User: How does this 69-residue minibinder sit on its target, an SCP2 domain-containing protein from a Chloroflexota bacterium?

Target: MSDSEAASAAQTGRQTTQQLVRNELRRRLAEEALTAAAEQVEALLREAALELRPFPPFPGAFFTMGVEVEPDGVRDKNIGCVIVTEEGTLRELQLSFDDEGPAAFLGANDPVSMRDETLAELGDVSAQDRLTLAMNGLDAVSDLLENQPQ

Starting binder: DEEFEEYLKKLIKAYKKMKKKTIKKLKKQGKSEEEIKKHVHRDAKILFYQYLLPYMSYEEIDELRDKLN

Predicted complex (target, then binder):
């Protein structure tokens, strides 16, 4: 390798490193923007949910109040059944079982006696999916508010 | 694969068992057919989203719920 070729390779390496840094900064700024947007939409969702009176039961539930949030547009295809609560928060509705968890359910002789409805916090949801769920929730609550009798 | 198919069969069997007992309990409580139908559909949605994602898509799970109810 000639000295000229070595110098060109070194310049290319520095340019590539500079590009990686710029890309990381853009990604970070984009995630911060999405988080801020999600927080703003969540605040609007809370306001809308507080106007919804009476707050509806989740379809078919005996104990849980909630507005179903559709998963349309989420990238993480592992997000469970999401609802908007009476307080206007997003939660995952789960069936929980005694201390033994879902393994006990799958082998249980009487699974009905072992179950309960629980609300879990949304886990490691990306900023983008957080925003999508908040928007879908706001749409669902807004639709109900438009159809309320006055 | 074969492991998922066995898991799915076990989950469906457990759900059907739970559904039969739920229906019996709700009928004894005097619940209407419509109330019972909504409850078992809800149970299927919560349960299958909880245990079958991401191995089945949302659409596949919803189709399964409808076939079972």
């Amino acid at each position: 390798m000639s000295d000229s070729e070595a110098a060109s390779a070194a310049q290319t390496g520095r340019q590539t490193t500079q590009q990686l840094v710029r890309n990381e900064l853009r990604r970070r700024l984009a995630e911060e923007a999405l988080t801020a947007a999600a927080e703003q939409v969540e605040a609007l969702l809370r306001e809308a949910a507080l106007e919804l009176r009476p707050f509806p039961p989740f379809p078919g539930a005996f104990f849980t109040m909630g507005v179903e949030v559709e998963p349309d547009g989420v990238r993480d295809k592992n997000i469970g059944c999401v609802i908007v609560t009476e307080e206007g928060t997003l939660r995952e509705l789960q069936l929980s079982f005694d201390d033994e968890g879902p393994a006990a359910f799958l082998g249980a002789n009487d699974p009905v006696s072992m179950r309960d409805e629980t609300l879990a916090e949304l886990g490691d949801v990306s900023a983008q999916d957080r925003l999508t769920l908040a928007m879908n929730g706001l749409d669902a609550v807004s639709d109900l508010l438009e159809n309320q009798p006055q | 694969d074969e492991e998922f198919e066995e898991y799915l069969k076990k989950l469906i069997k457990a759900y059907k068992k739970m559904k039969k007992k739920t229906i019996k309990k709700l009928k004894k409580q005097g619940k209407s057919e419509e109330e019972i139908k909504k409850h078992v559909h809800r149970d299927a949605k919560i349960l299958f989203y909880q245990y079958l994602l991401p191995y089945m898509s949302y659409e596949e799970i919803d189709e399964l719920r409808d076939k079972l109810n």

Expert: The binder's first helix lays Leu11 and Ala14 against target Phe105. Its second rests Ile46 on the target strand from Leu93 to Leu95, with salt bridges nearby. Farther along, binder Leu53, Pro54 and Tyr58 meet the target loop around Asn78. All structures and binding outcomes here are computed by a model, not measured. Each step is compared with the reference, the best design so far.

User: What happens with binder His39 to Asn?

Expert: Predicted binding is weaker. In the second helix, histidine lies against target Phe62. Asparagine instead hydrogen-bonds to the backbone of target Gly60, which apparently does not make up for losing the contact between rings.

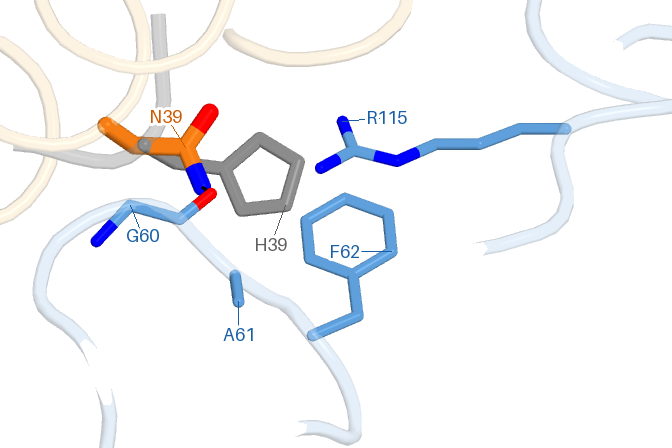
His39 to Asn, with the old side chain gray, the new one orange, and target Gly60, Ala61, Phe62 and Arg115 blue. In every panel, a dashed line is a polar contact in that particular model; the text counts only contacts that most of the models share.

User: And Tyr51 to Phe?

Expert: This change is predicted to diminish binding. The second-helix ring still meets target Pro102 and adds Phe97, so the contacts do not explain why removing the hydroxyl hurts.

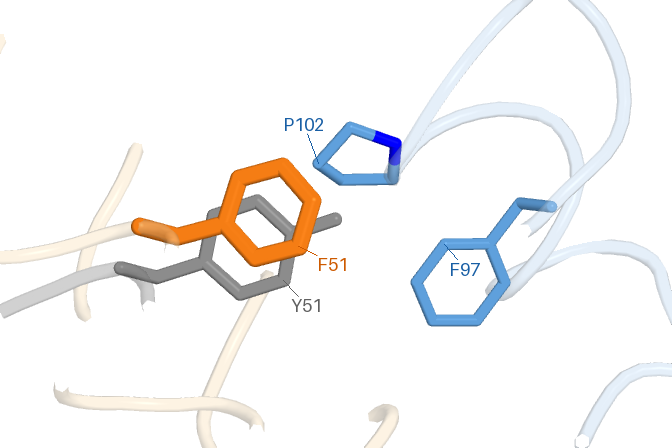
Tyr51 to Phe beside target Phe97 and Pro102.

User: What about Leu11 to Gln?

Expert: It is predicted to be severely damaging, and the binder cannot be placed reliably. Leucine covers target Phe105 and Leu106, an oily patch that probably suits a polar amide poorly.

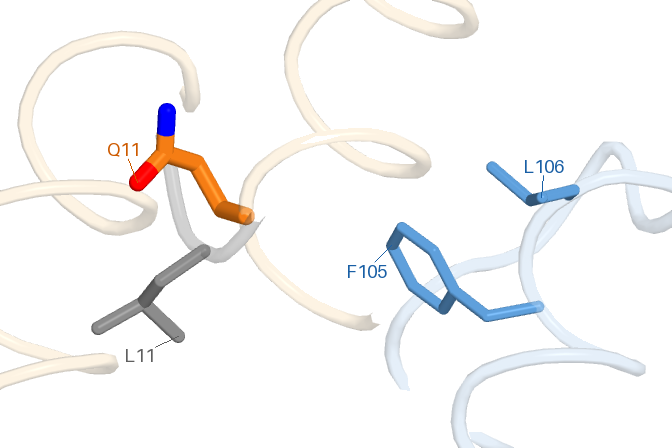
Leu11 to Gln beside target Phe105 and Leu106.

User: How does Leu53 to Asp fare?

Expert: Binding is predicted to weaken. This loop leucine touches target Asn78, whereas aspartate finds no lasting partner. The binder shifts, gaining contacts early in its first helix but losing those of Met18 with target Val112 and Lys45 with target Glu68, including a salt bridge.

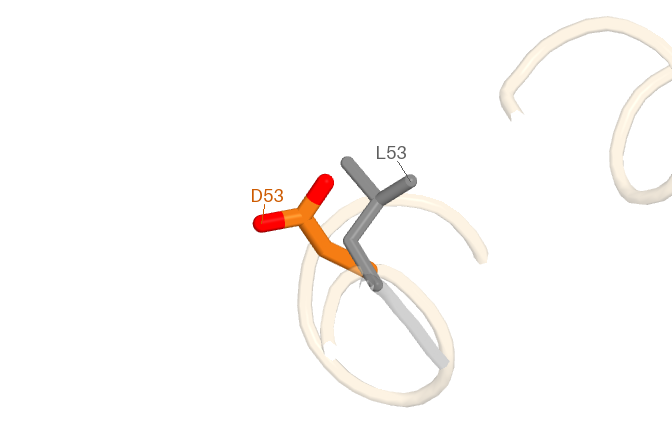
Leu53 to Asp, with the old binder laid onto the new pose.

User: Suppose Leu11 to Gly comes with Lys38 to Tyr?

Expert: Predicted binding is much weaker, with no dependable arrangement of the complex. Glycine removes the side chain covering target Phe105 and Leu106, while Lys38, in the binder's second helix, only grazes target Pro59. Losing leucine seems the likelier cause, but this step does not separate the changes.

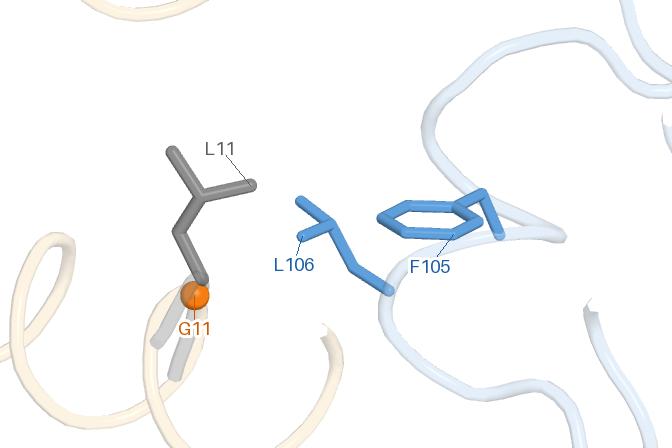
Leu11 to Gly near target Phe105 and Leu106, with the variant laid onto the earlier pose.

User: What does Ala14 to Gly do?

Expert: It is predicted to be damaging. Alanine's methyl group rests on target Phe105, while glycine only brushes that ring and Pro111. Binder Leu53 and Pro54 also lose target Asn78. Less nonpolar surface and a more flexible helix may both contribute.

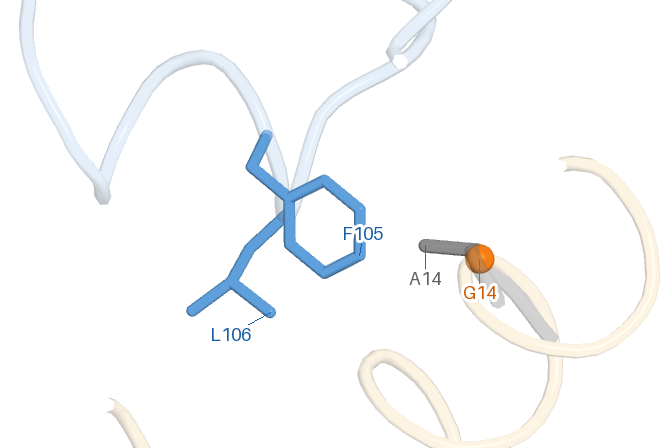
Ala14 to Gly beside target Phe105 and Leu106.

User: And Ala14 to Phe?

Expert: This is predicted to boost binding, and Phe14 enters the reference. The ring keeps target Phe105 and reaches Phe97 and Val112, while binder Met18 gains target Leu95. Together with the glycine result, this suggests a hydrophobic space that alanine only partly fills.

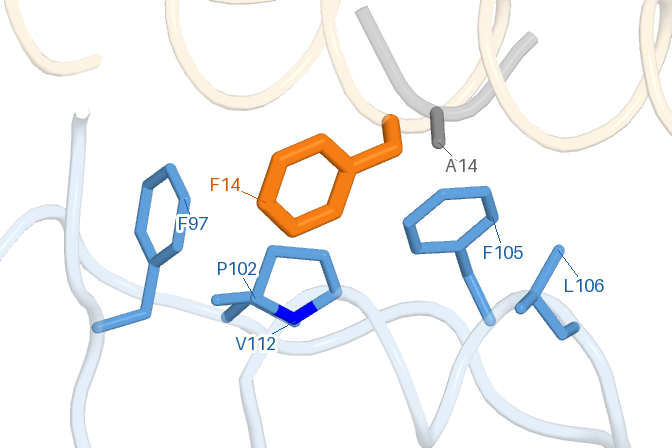
Ala14 to Phe among target Phe97, Pro102, Phe105, Leu106 and Val112.

User: What about His39 to Phe?

Expert: Predicted binding is much stronger, so the reference now carries Phe14 and Phe39. With Phe14 present, histidine touches target Gly60 and Phe62 and hydrogen-bonds to the Gly60 backbone. Phenylalanine gives up that bond but lies along the loop from Pro59 to Phe62. Broad nonpolar coverage appears to be worth more here than the hydrogen bond.

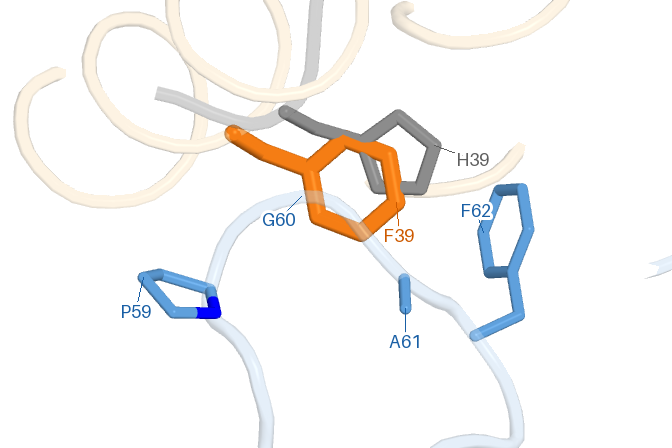
His39 to Phe beside target Pro59, Gly60, Ala61 and Phe62.

User: How does Tyr58 to Trp compare?

Expert: It is predicted to diminish binding. From the third helix, tyrosine meets target Pro71, Val74 and Lys77 and hydrogen-bonds to the Ile79 backbone. Tryptophan keeps all of these and adds target Asp76, so the contacts leave the loss unexplained.

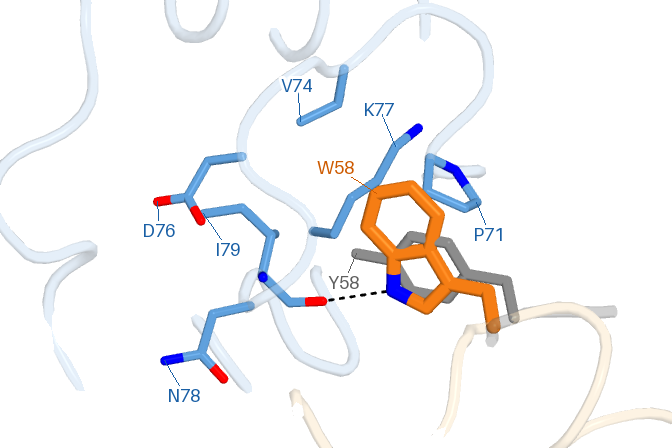
Tyr58 to Trp near target Pro71, Val74, Asp76, Lys77 and Ile79.

User: And Tyr58 to Arg?

Expert: Weaker binding is predicted. Arginine hydrogen-bonds to the backbone at target Asp76 and Ile79 but loses Val74. Binder Tyr49 also loses target Cys81, and binder Pro54 loses target Asn78. A flexible chain may support this region less well than tyrosine's ring.

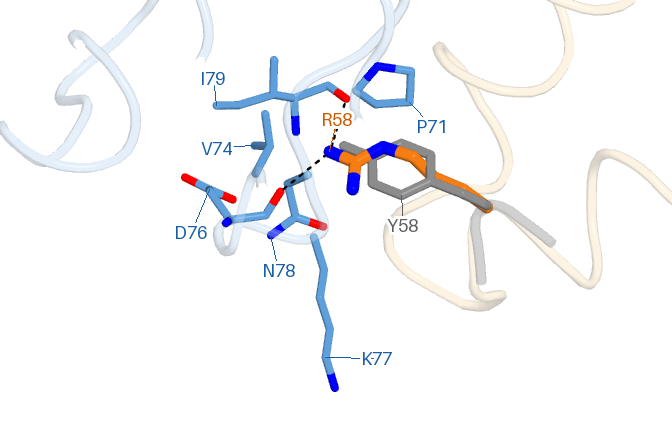
Tyr58 to Arg near target Pro71, Val74, Asp76, Lys77 and Ile79.

User: What follows from Phe39 to Trp?

Expert: The change is predicted to be damaging. Tryptophan retains target Gly60 through Phe62 but loses Pro59. Binder Leu26 also parts from target Phe62, and binder Tyr49 from target Cys81. The larger ring system may be too bulky to seat as phenylalanine does.

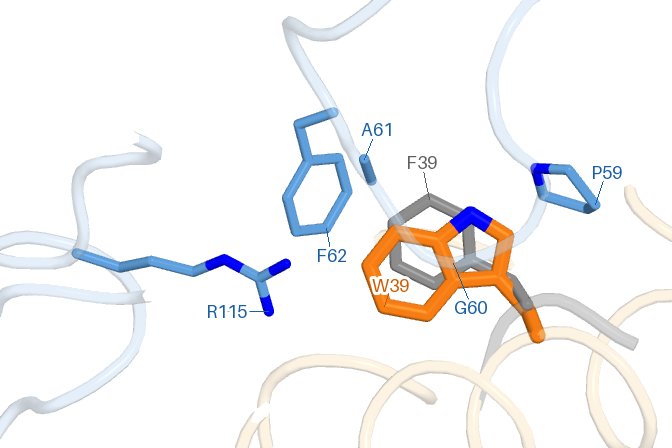
Phe39 to Trp beside target Pro59 through Phe62 and Arg115.

User: What about Ile46 to Glu?

Expert: Predicted binding falls sharply, and no trustworthy placement emerges. Isoleucine nestles against target Phe58, Leu93, Gln94 and Leu95. Burying a carboxylate on this largely hydrophobic surface would probably strip away its water with little compensation.

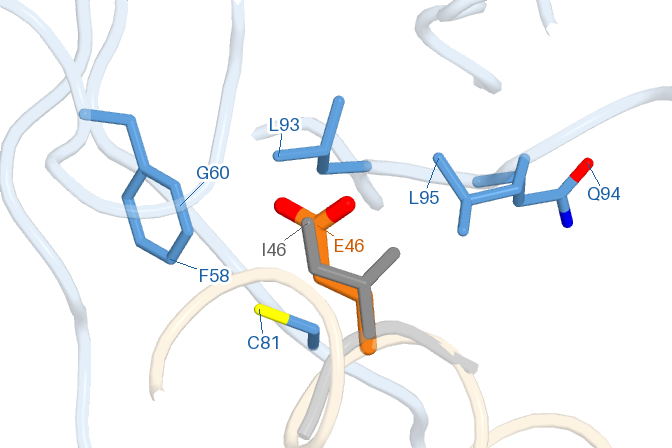
Ile46 to Glu near target Phe58 and Leu93 through Leu95, with the variant laid onto the earlier pose.

User: And Tyr49 to Glu?

Expert: This step is predicted to diminish binding. The second-helix tyrosine lies over target Gly80 and Cys81. Glutamate keeps Gly80 and hydrogen-bonds to the Cys81 backbone, but binder Lys45 loses its salt bridge to target Glu70. The new bond apparently cannot replace the ring and that charge pair.

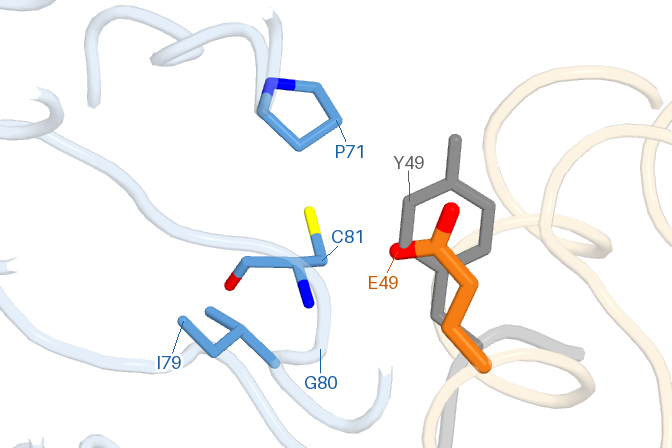
Tyr49 to Glu beside target Pro71, Ile79, Gly80 and Cys81.

User: How does Ile46 to Leu fare?

Expert: Predicted binding is weaker. Leucine keeps target Phe58, Leu93 and Leu95 while trading Gln94 for Cys81. The side chains are equal in size but branch differently, so shape seems to matter as well as hydrophobicity.

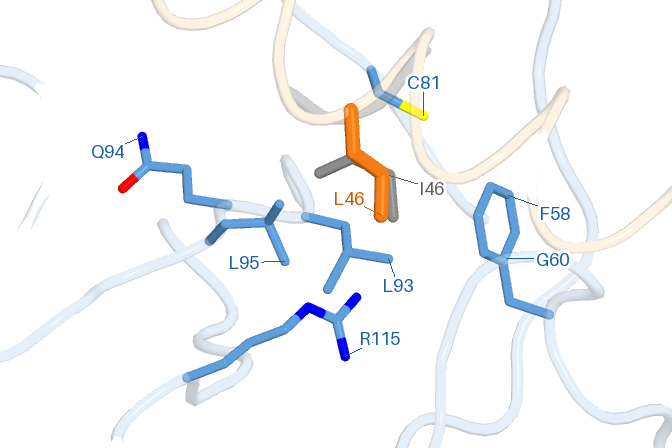
Ile46 to Leu among target Phe58, Cys81, Leu93, Gln94 and Leu95.

User: What does Pro54 to Glu do?

Expert: It is predicted to be highly damaging, leaving the binder's position uncertain. Proline rests against target Asn78 and restricts the backbone of its own loop. That stiffness may help present the neighbouring binder residues to the target.

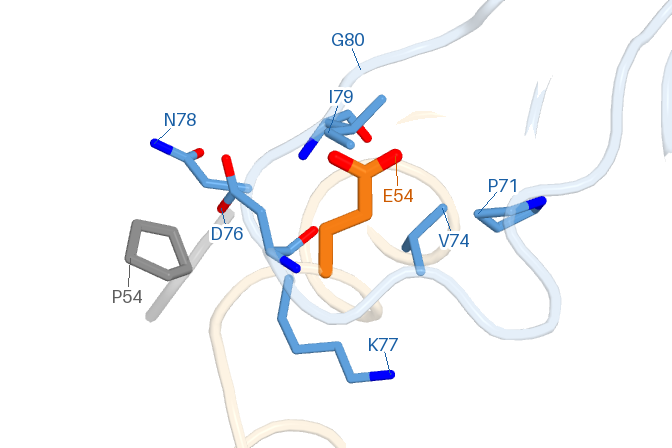
Pro54 to Glu near target Lys77, Asn78 and Ile79, with the variant laid onto the earlier pose.

User: And Tyr58 to Lys?

Expert: Far weaker binding is predicted, without a reliable docking geometry. Lysine probably cannot reproduce tyrosine's combination of a flat surface against target Pro71, Val74 and Lys77 and a hydrogen bond to Ile79. Tryptophan and arginine both have planar groups and keep that bond, perhaps explaining their smaller losses.

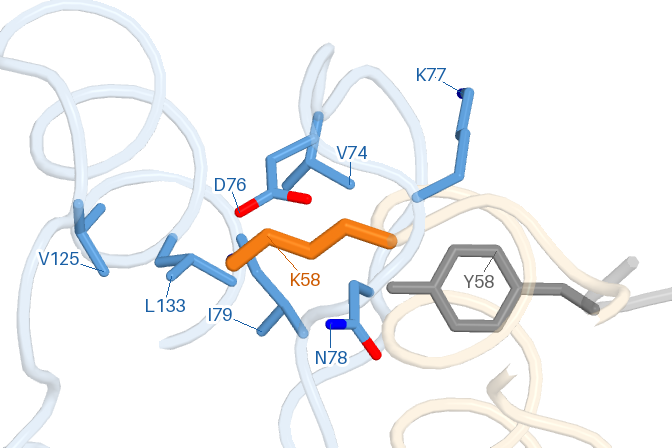
Tyr58 to Lys near target Val74, Lys77 and Ile79, with the variant laid onto the earlier pose.

User: Suppose Leu8 to Lys comes with Asp43 to Glu?

Expert: The pair is predicted to be advantageous, and both changes join the reference. Position 8, in the first helix, has no persistent target contact before or after. Position 43, in the second, keeps its salt bridge to target Arg115. Glutamate's longer reach might ease that pairing, or lysine might suit an exposed position, but neither change can be credited alone.

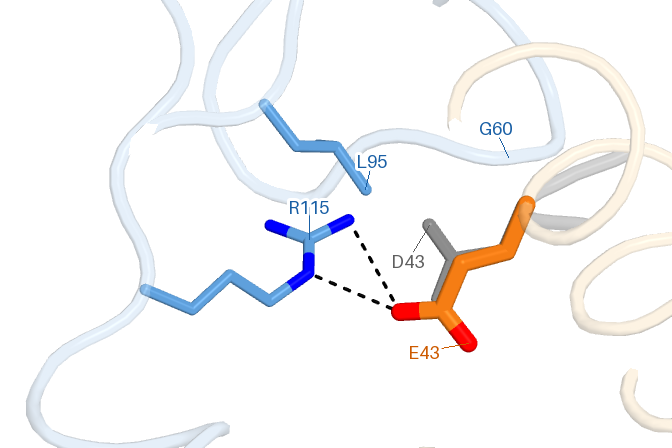
Asp43 to Glu beside target Gly60, Leu95 and Arg115.

User: What about Lys10 to Ile?

Expert: It is predicted to diminish binding greatly. The first-helix lysine leans on target Phe105. With isoleucine, the binder adopts a different pose, in which this residue meets target Gln128, Leu131, Thr132 and Met135. Added hydrophobic surface may encourage a competing, poorer arrangement.

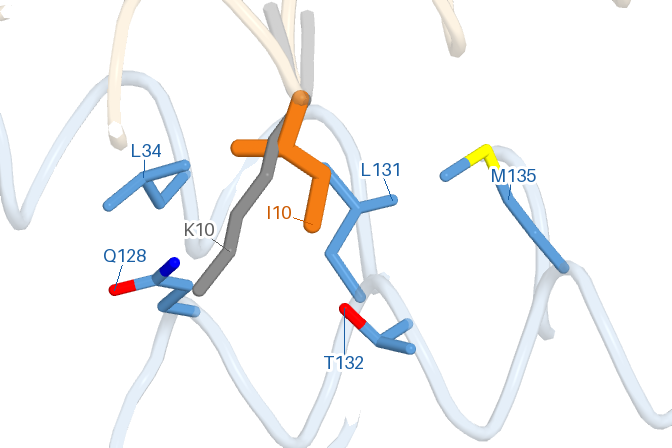
Lys10 to Ile near target Gln128, Leu131, Thr132 and Met135, with the old binder laid onto the new pose.

User: Which design is best overall?

Expert: It is the reference combining Leu8 to Lys, Ala14 to Phe, His39 to Phe and Asp43 to Glu. Its predicted binding is much stronger than the starting design's, and its interface is modelled with confidence.

Final binder: DEEFEEYKKKLIKFYKKMKKKTIKKLKKQGKSEEEIKKFVHREAKILFYQYLLPYMSYEEIDELRDKLN

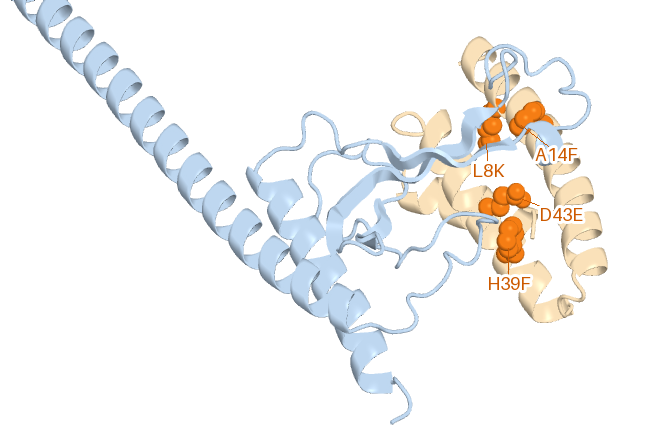
The final complex, with the target pale blue, the binder pale orange, and side chains that differ from the start as orange spheres.

User: What does this target want from a binder?

Expert: The predictions favor closely fitted hydrophobic side chains: phenylalanine at binder position 39 along target Pro59 to Phe62, phenylalanine at 14 against target Phe97 and Phe105, leucine at 11 beside target Phe105, and isoleucine at 46 on the target strand. They also favor keeping binder Lys10, the loop's Leu53 and Pro54, and the tyrosines at 49, 51 and 58.

Around these, the best model pairs binder Glu43 with target Arg115, binder Lys21 with target Asp110, and binder Arg42 and Lys45 with the target's acidic patch around Glu68.

The predictions most strongly disfavor glutamine at 11, glutamate at 46 or 54, lysine at 58 and isoleucine at 10. Extra bulk is no sure gain, since tryptophan falls short at both 39 and 58, and trading a ring for a new backbone hydrogen bond is disfavored at 39, 49 and 58.